# Side-chain replacements in a nanobody against a HicB family antitoxin

The target was a HicB family antitoxin from a Cyanophyceae toxin-antitoxin system.

Target sequence, possibly a single domain: MTLIANYVKRYSYLVEYSTEDEAYLARCVELGIVAHGETQEEALAAIKTATKVHLQMLKEDSEPLPEPLSLQRFSGKLNLRMSPEKHREIVLRAKALGVSINYYINSRL

Starting nanobody, numbered sequentially along the chain: QVQLQESGGGLVQAGGSLRLSCAASGSTVSDNNTTWYRQAPGKQREWVATMFSSGAKAYASSVEGRFTLSRDNAKNTVYLQMNSLKPEDTAVYYCNLDTKGGQYWGQGTQVTVSS

Structure prediction before any mutation:
């Protein structure tokens, strides 16, 4: 199984009906691409085909292939940047509830 | 020999619309995949949308909902309808035909969106 085939198999796909487009939409999360179909099955097949073609184009352009989220490791640590006003709000709300800032933020996701 | 000619570019105000055409000769759009790319000065080439031979369509998230592909097999042409244009859509737009015999490119058509 090629690297492209392995990635296509492991990328995250979201399928939903769009009343605006009167069609099913499938999205490849990692690539930020969308495909349409008359059924859920057609939309999913279309996005997988489009994903394969897109990865082939990236490879031909010598660009890195985005790694599937499912194959990445996440530490659970991240740096947040926000407005000073939002920062003050979070501190105040966490203190008012008697919880840590981390706990407060996590409870609101 | 396979040749592609883009047309329909131009200068338009933000919020406006343009329709690009990619007319092919020497090969058919219905049997092949047709892809639109764009490139702004100083930036990497960006994939925009692909019309597959099957009629399936795929779009980059940055243009989804604003750009629409269509195909006229009798005229051997793929169209890109671009609505709600933004200054960041400013670029030279290229079409690519991916055939069994290789890939073919047009010369490009300039799209300029003023704010």

Nothing was measured at the bench; every structure and every effect on binding is a model's prediction.

## Step 1: A58→Y

The complex between the target and the A58→Y variant was predicted to be less tight than that of the running best, here the starting nanobody. The replacement put a large aromatic ring in place of a methyl group in the binder's CDR2. Neither version could be placed reliably on the target, so no contacts explained the drop. Alanine stayed.

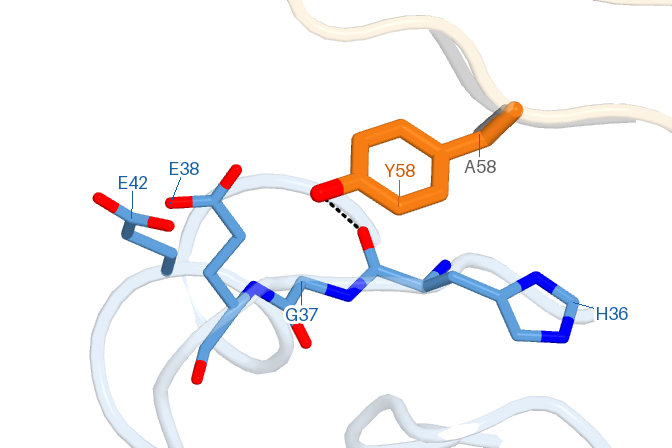
A58→Y near target H36, G37, E38 and E42, with the old binder laid onto the new pose (old side chain gray, new one orange, target residues blue). Only one of the repeated predictions is pictured each time, with dashes for its possible hydrogen bonds; some don't hold up in repeat predictions, and the text doesn't count them.

## Step 2: N33→I

Relative to the running best, N33→I was expected to bind worse. It traded a polar amide in CDR1 for a branched hydrocarbon. The binder's position was uncertain both before and after, which left the cause unknown, and N33 was kept.

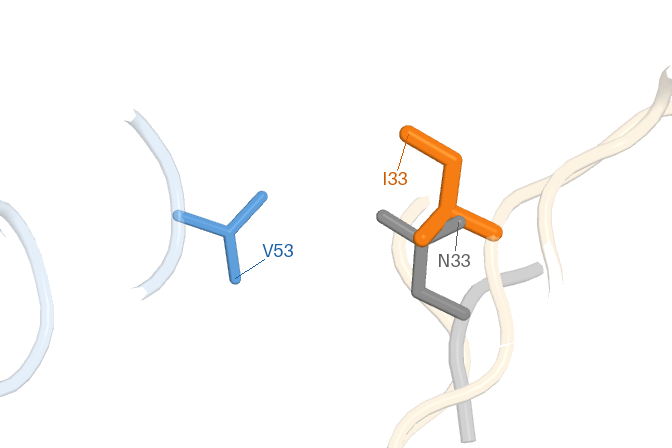
The binder's N33→I replacement, shown with target V53.

## Step 3: T35→I

With T35→I, the binder was modelled as binding more weakly than the running best. Isoleucine preserved threonine's branching at this CDR1 position while removing the hydroxyl and adding bulk. Again there was no dependable complex to interpret, and the replacement was dropped.

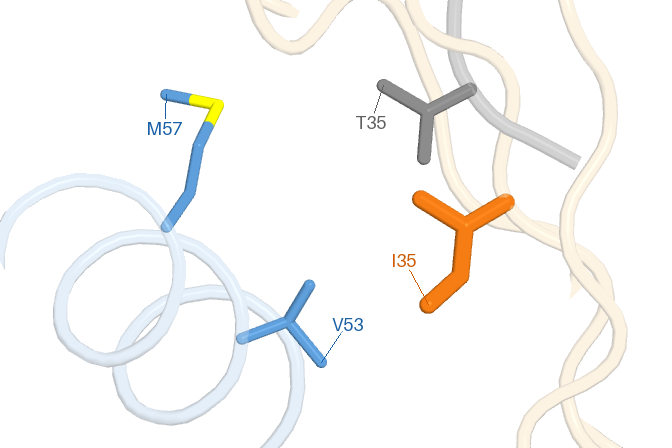
The binder's T35→I replacement, shown with target V53 and M57.

## Step 4: F52→E

The prediction for F52→E placed it about level with the running best. Unlike the starting design, this variant took up a defined position, with E52 in CDR2 lying against the target's helical residues A46 and T49. Neither offers a positive charge to pair with glutamate, which may be why the contact brought no clear gain. The starting design remained the running best.

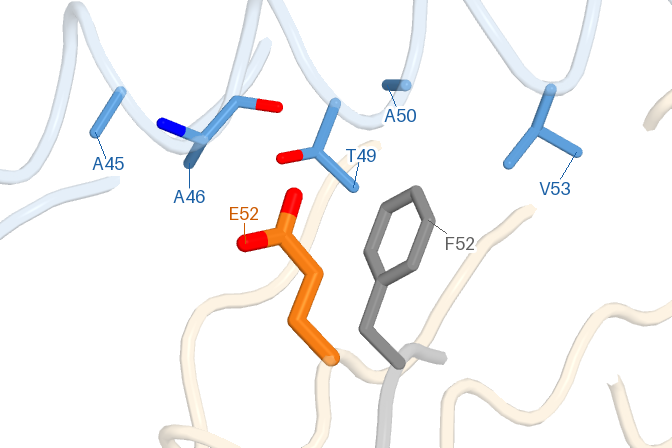
The binder's F52→E replacement, with target A45, A46, T49, A50 and V53.

## Step 5: T35→D

Against the running best, T35→D was predicted to leave the nanobody a poorer binder. Neither threonine nor aspartate gave a trustworthy arrangement on the target. An acidic and a hydrophobic side chain had now both lost at this CDR1 position, with no contacts to say why, so T35 stayed.

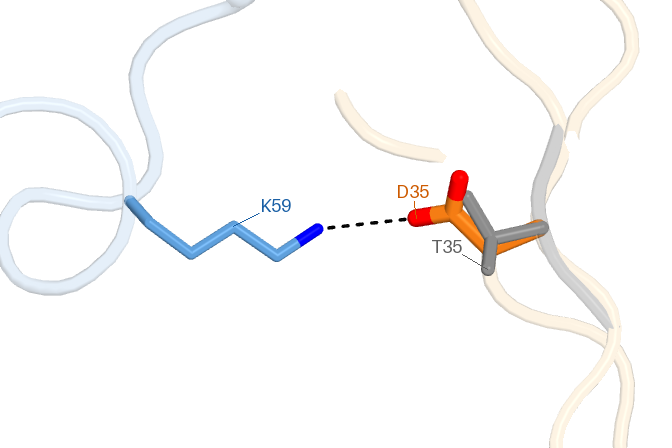
T35→D with target K59, the old binder laid onto the new pose.

## Step 6: Y59→H

The Y59→H variant was predicted to form a tighter complex than the running best. Where the tyrosine version had no settled position, H59 in CDR2 rested against target V34 and made a backbone-to-backbone hydrogen bond with it.

Target V34 lies in a strand, so this looked like the pairing of a binder segment along a strand edge. Tyrosine has the same backbone atoms, however, and the bond alone could not explain the preference. Perhaps the smaller, more polar ring was easier to accommodate in that arrangement. Y59→H was carried forward.

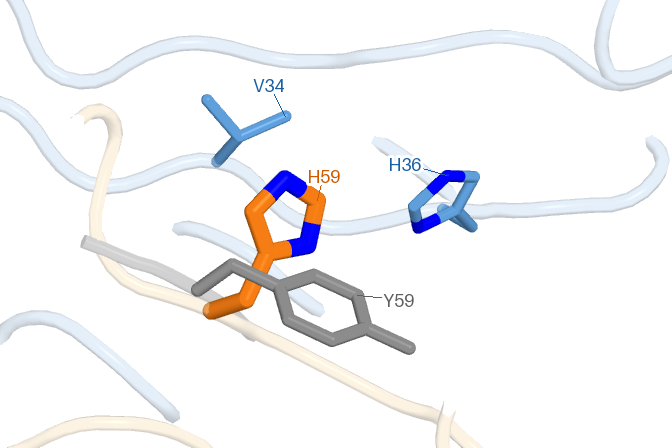
The binder's Y59→H replacement, with target V34 and H36.

## Step 7: A58→T

Relative to the new running best, A58→T was expected to bind far worse. The binder's A58 had sat against A35 on the target strand, and with threonine the model could no longer place the binder reliably. Alanine against alanine lets two chains approach closely, so a branched side chain may simply not have fitted. A58 was retained.

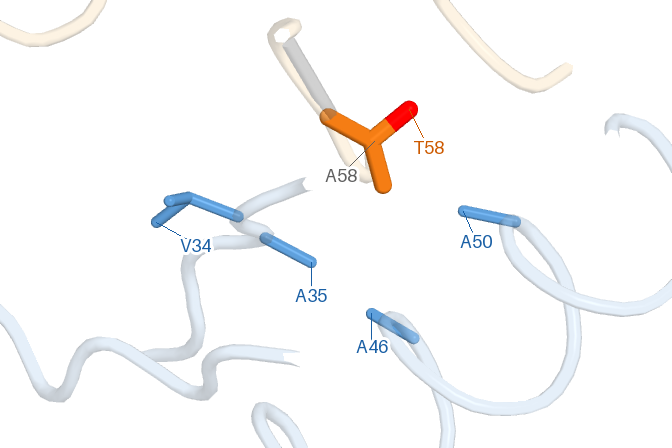
The A58→T variant laid onto the earlier design's pose, with target V34, A35, A46 and A50.

## Step 8: H59→D

With H59→D, computed binding was much weaker than for the running best. Histidine had both touched target V34 and bonded to its backbone, whereas the aspartate variant had no well-defined complex. Aspartate is generally a poor strand former, and its charge is costly to bury beside a valine; either could have upset the pairing. H59 stayed.

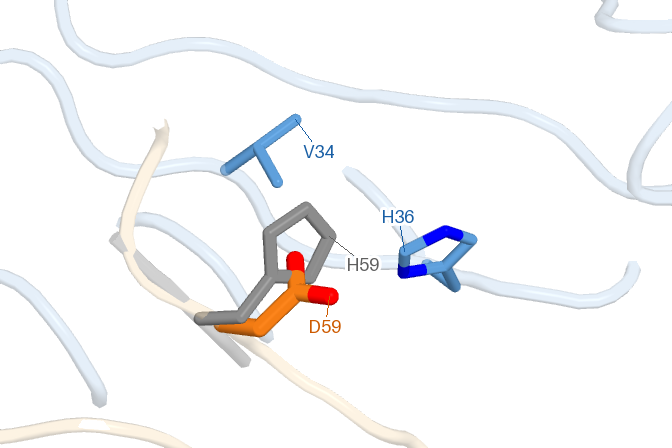
The binder's H59→D replacement, with target V34 and H36.

## Step 9: A58→Q

Modelling A58→Q against the target placed it far below the running best. Alanine's contact with target A35 gave way to an uncertain placement of the whole binder. Glutamine is flexible and lacks threonine's branch next to the backbone, which suggested that branching alone was not the trouble; size or polarity could account for both results. The replacement was discarded.

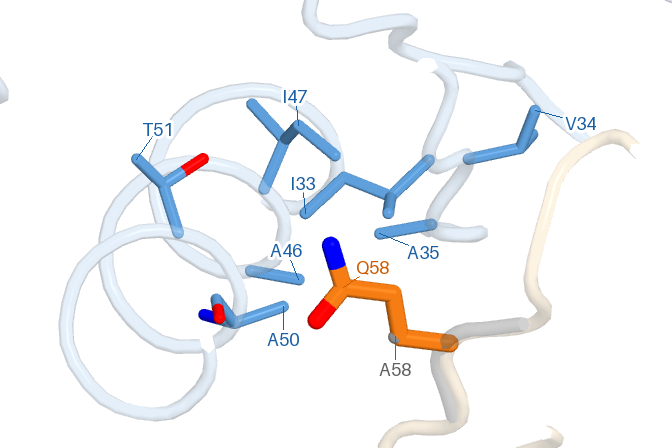
The A58→Q variant laid onto the earlier design's pose, with target residues including I33, A35, I47 and A50.

## Step 10: F52→L

Against the running best, F52→L was predicted to make the nanobody a better binder. In CDR2, F52 had lain against target T49 and A50, while leucine met A46 and T49, shifting the contact along the helix.

These short target side chains may suit a compact aliphatic group better than a broad, rigid ring. Glutamate had reached the same pair without a gain, consistent with a preference for nonpolar contact, although that step lacked H59. F52→L joined Y59→H in the running best.

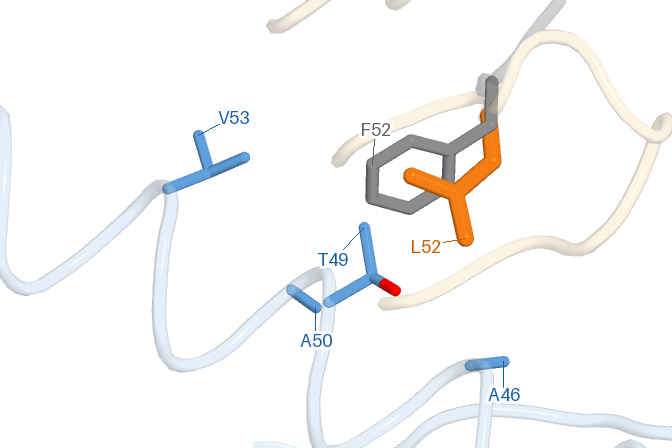
The binder's F52→L replacement, with target A46, T49, A50 and V53.

## Step 11: A56→L

The complex with the A56→L variant was predicted to be less tight than that of the running best. A56 in CDR2 had only grazed target H36 and A46, and leucine made fuller contact with A46. That added packing did not explain the loss, though the extra bulk might have strained the neighbouring part of the binder. Alanine was kept.

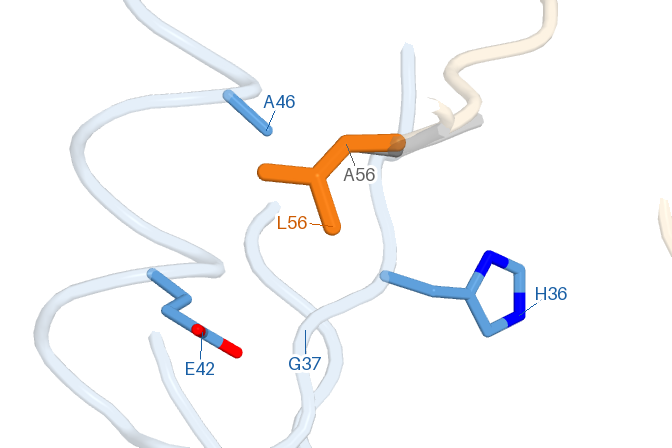
The binder's A56→L replacement, with target H36, G37, E42 and A46.

## Step 12: S54→T

Relative to the running best, S54→T was expected to bind about the same. Neither residue made a consistent contact with the target from this CDR2 position, so threonine's extra methyl group presumably had nothing to engage. The running best kept serine.

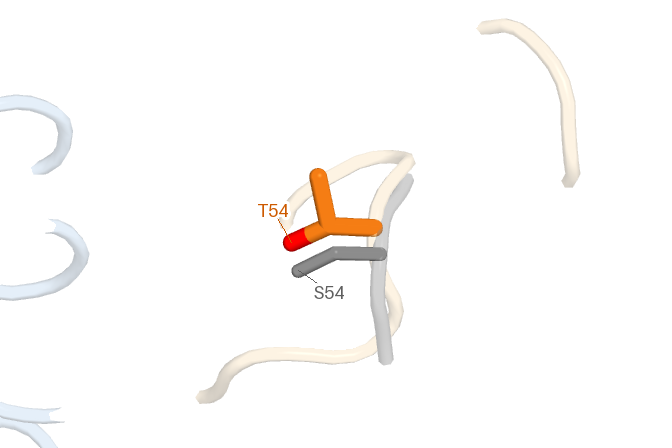
The binder's S54→T replacement, with no target residue close enough to be drawn.

## Step 13: A58→I

The binder carrying A58→I was modelled as binding far more weakly than the running best. Once more, replacing the alanine that lay against target A35 left no reliable complex. Isoleucine is nonpolar, so polarity could not be the common fault at this position. Tyrosine, threonine, glutamine and isoleucine are all larger than alanine, making lack of room the simplest inference. A58 stayed.

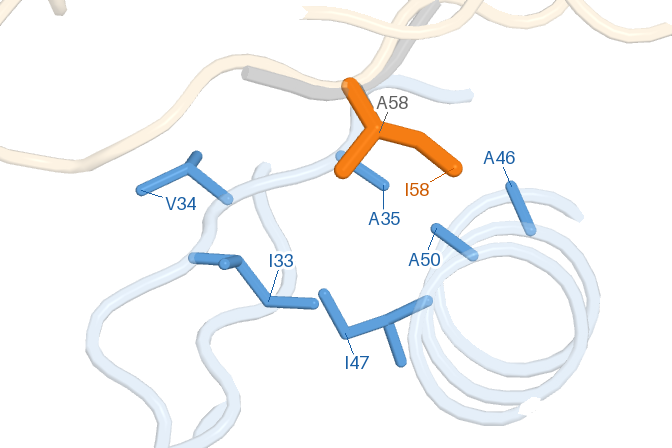
The A58→I variant laid onto the earlier design's pose, with target residues including I33, A35, I47 and A50.

## Step 14: T50→M

The prediction for T50→M placed it far above the running best. T50 in CDR2 had only brushed target V53, whereas methionine settled against both A50 and V53 on the target helix. Its longer, flexible, nonpolar side chain plausibly filled a space that threonine could not span.

Contacts changed elsewhere too. The binder's framework residue R45 gained packing against target M57 and D61 and a salt bridge to E60, while the binder's H59 lost its packing against target V34. The benefit may therefore have come partly from a reseating of the nanobody. T50→M was carried forward with F52→L and Y59→H.

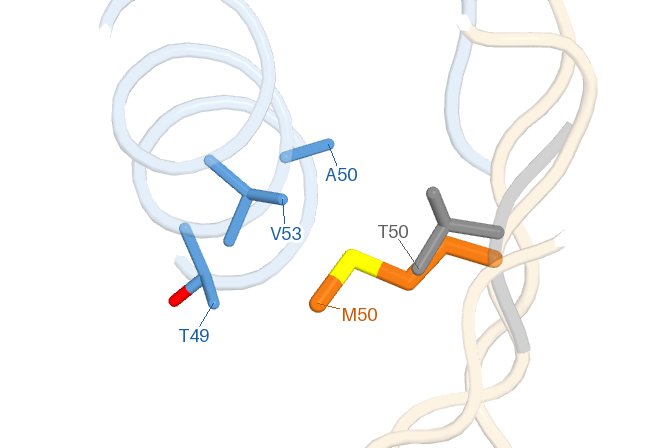
The binder's T50→M replacement, with target T49, A50 and V53.

## Step 15: S54→T

Against the running best, which now included M50, S54→T was predicted to leave binding essentially unchanged. Serine now just reached target E42, and threonine did no more. So marginal a contact apparently gave the added methyl little to do, and the replacement was not adopted.

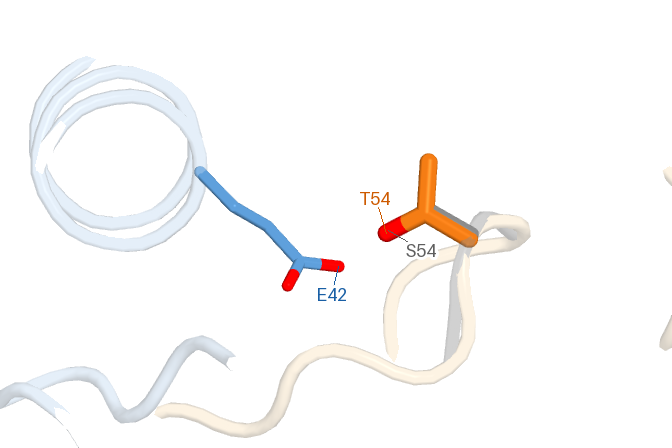
The binder's S54→T replacement, with target E42.

## Step 16: L52→A

The L52→A variant was predicted to hold the target less tightly than the running best. Leucine had covered target A46 and T49, but alanine made no lasting contact. The binder's A56 also lost its packing against target E42, while its M50 picked up target T49. That new contact apparently did not compensate, suggesting that position 52 needed enough length to reach the helix. L52 stayed.

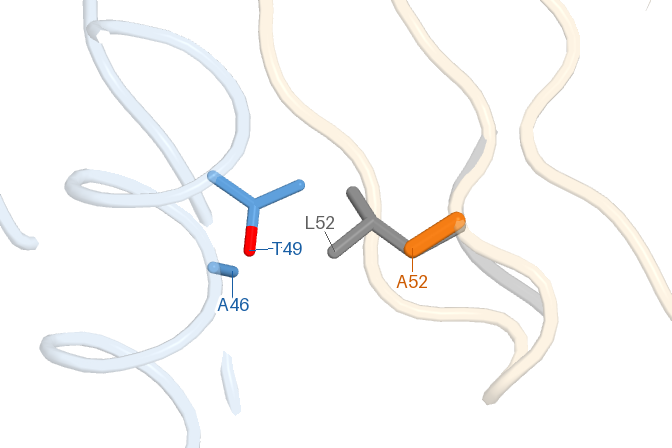
The binder's L52→A replacement, with target A46 and T49.

## Step 17: S54→G

Relative to the running best, S54→G was expected to bind about equally well. Glycine, like serine, made only glancing contact with target E42. Since the side chain could be removed with little effect, the serine hydroxyl probably contributed little. The running best was unchanged.

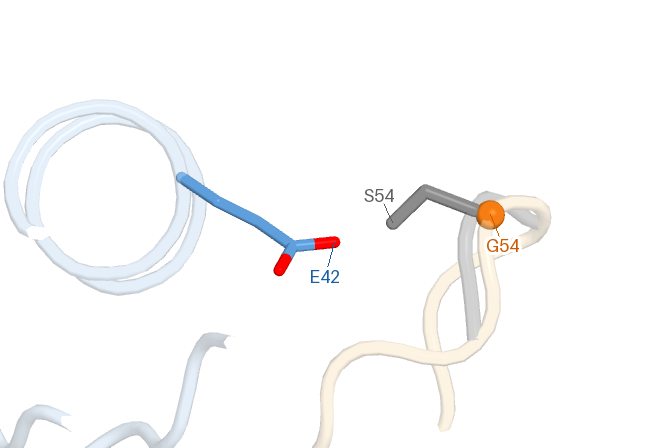
The binder's S54→G replacement, with target E42.

## Step 18: K57→T

With K57→T, computed binding was weaker than for the running best. Both residues made the same main-chain hydrogen bond from CDR2 to the backbone of target H36, so the contacts did not account for the difference. Losing lysine's charge or changing the local backbone preference might have mattered. K57 was retained.

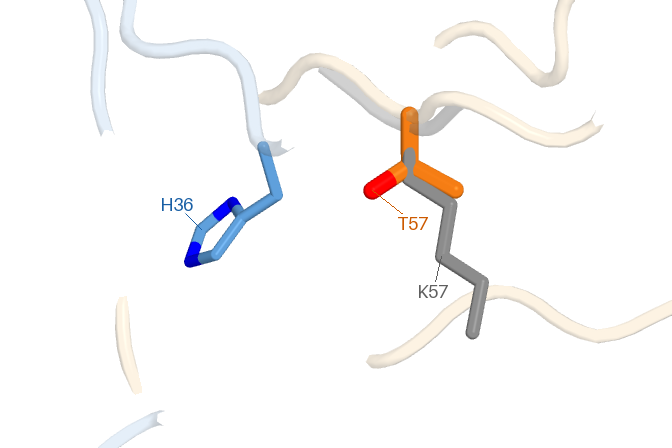
The binder's K57→T replacement, with target H36.

## Step 19: S54→K

Modelling S54→K against the target placed it roughly level with the running best. Lysine could in principle pair with target E42, but it only skimmed that residue, as serine had, and formed no salt bridge. Together with threonine and glycine, this pointed to a tolerant position at the rim of the interface. S54 stayed.

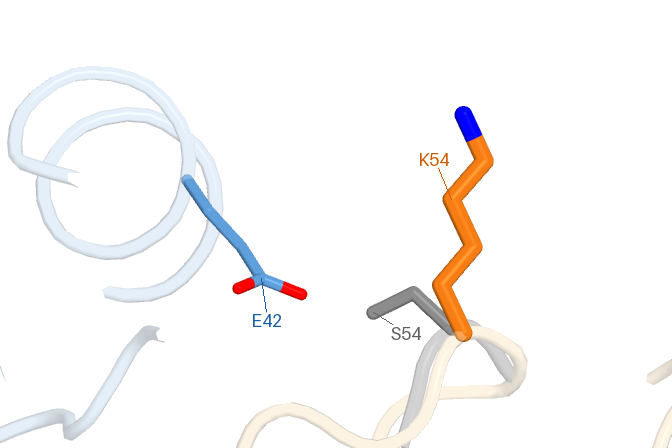
The binder's S54→K replacement, with target E42.

## The resulting design

The overall best was T50→M/F52→L/Y59→H, with all its replacements in CDR2. It was predicted to bind far better than the starting nanobody, and its interface was modelled with confidence.

Final sequence: QVQLQESGGGLVQAGGSLRLSCAASGSTVSDNNTTWYRQAPGKQREWVAMMLSSGAKAHASSVEGRFTLSRDNAKNTVYLQMNSLKPEDTAVYYCNLDTKGGQYWGQGTQVTVSS

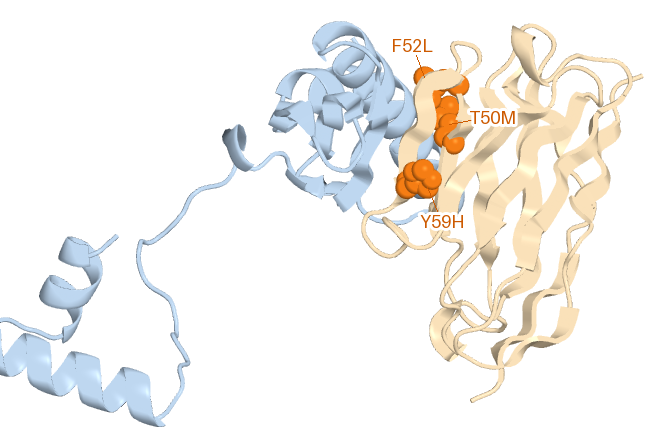
The whole final complex, with the target pale blue, the binder pale orange and the side chains that differ from the start as orange spheres.

## What this target wants from a binder

The predictions favored close pairing with the target strand running from G32 to H36. The binder's K57, H59 and S61 made backbone hydrogen bonds to target H36, V34 and G32, respectively, and its A58 sat against target A35. Side chains mattered even where the bond came from the backbone: histidine was preferred to tyrosine or aspartate at 59, and lysine to threonine at 57.

Against the target helix, they favored nonpolar side chains with enough reach. Methionine at binder position 50 covered target A50 and V53 and gave the largest predicted gain, while leucine at 52 covered target A46 and T49 and outdid both phenylalanine and alanine.

The framework supplied much of the remaining modelled interface. The binder's W47 lay against target I33, A50, H54 and M57, and its Y37 and R45 also met M57. Salt bridges joined binder R45 to target E60 and D61, and binder E64 to target R27. These positions were never varied, so the case for aromatic and complementary charged residues there rests on contacts alone.

Position 54 offered no predicted gain from any replacement tried, and the CDR1 replacements, all made before a reliable complex emerged, fared worse. The predictions favored keeping alanine rather than leucine at 56 and, above all, avoiding aspartate at 59 and side chains larger than alanine at 58.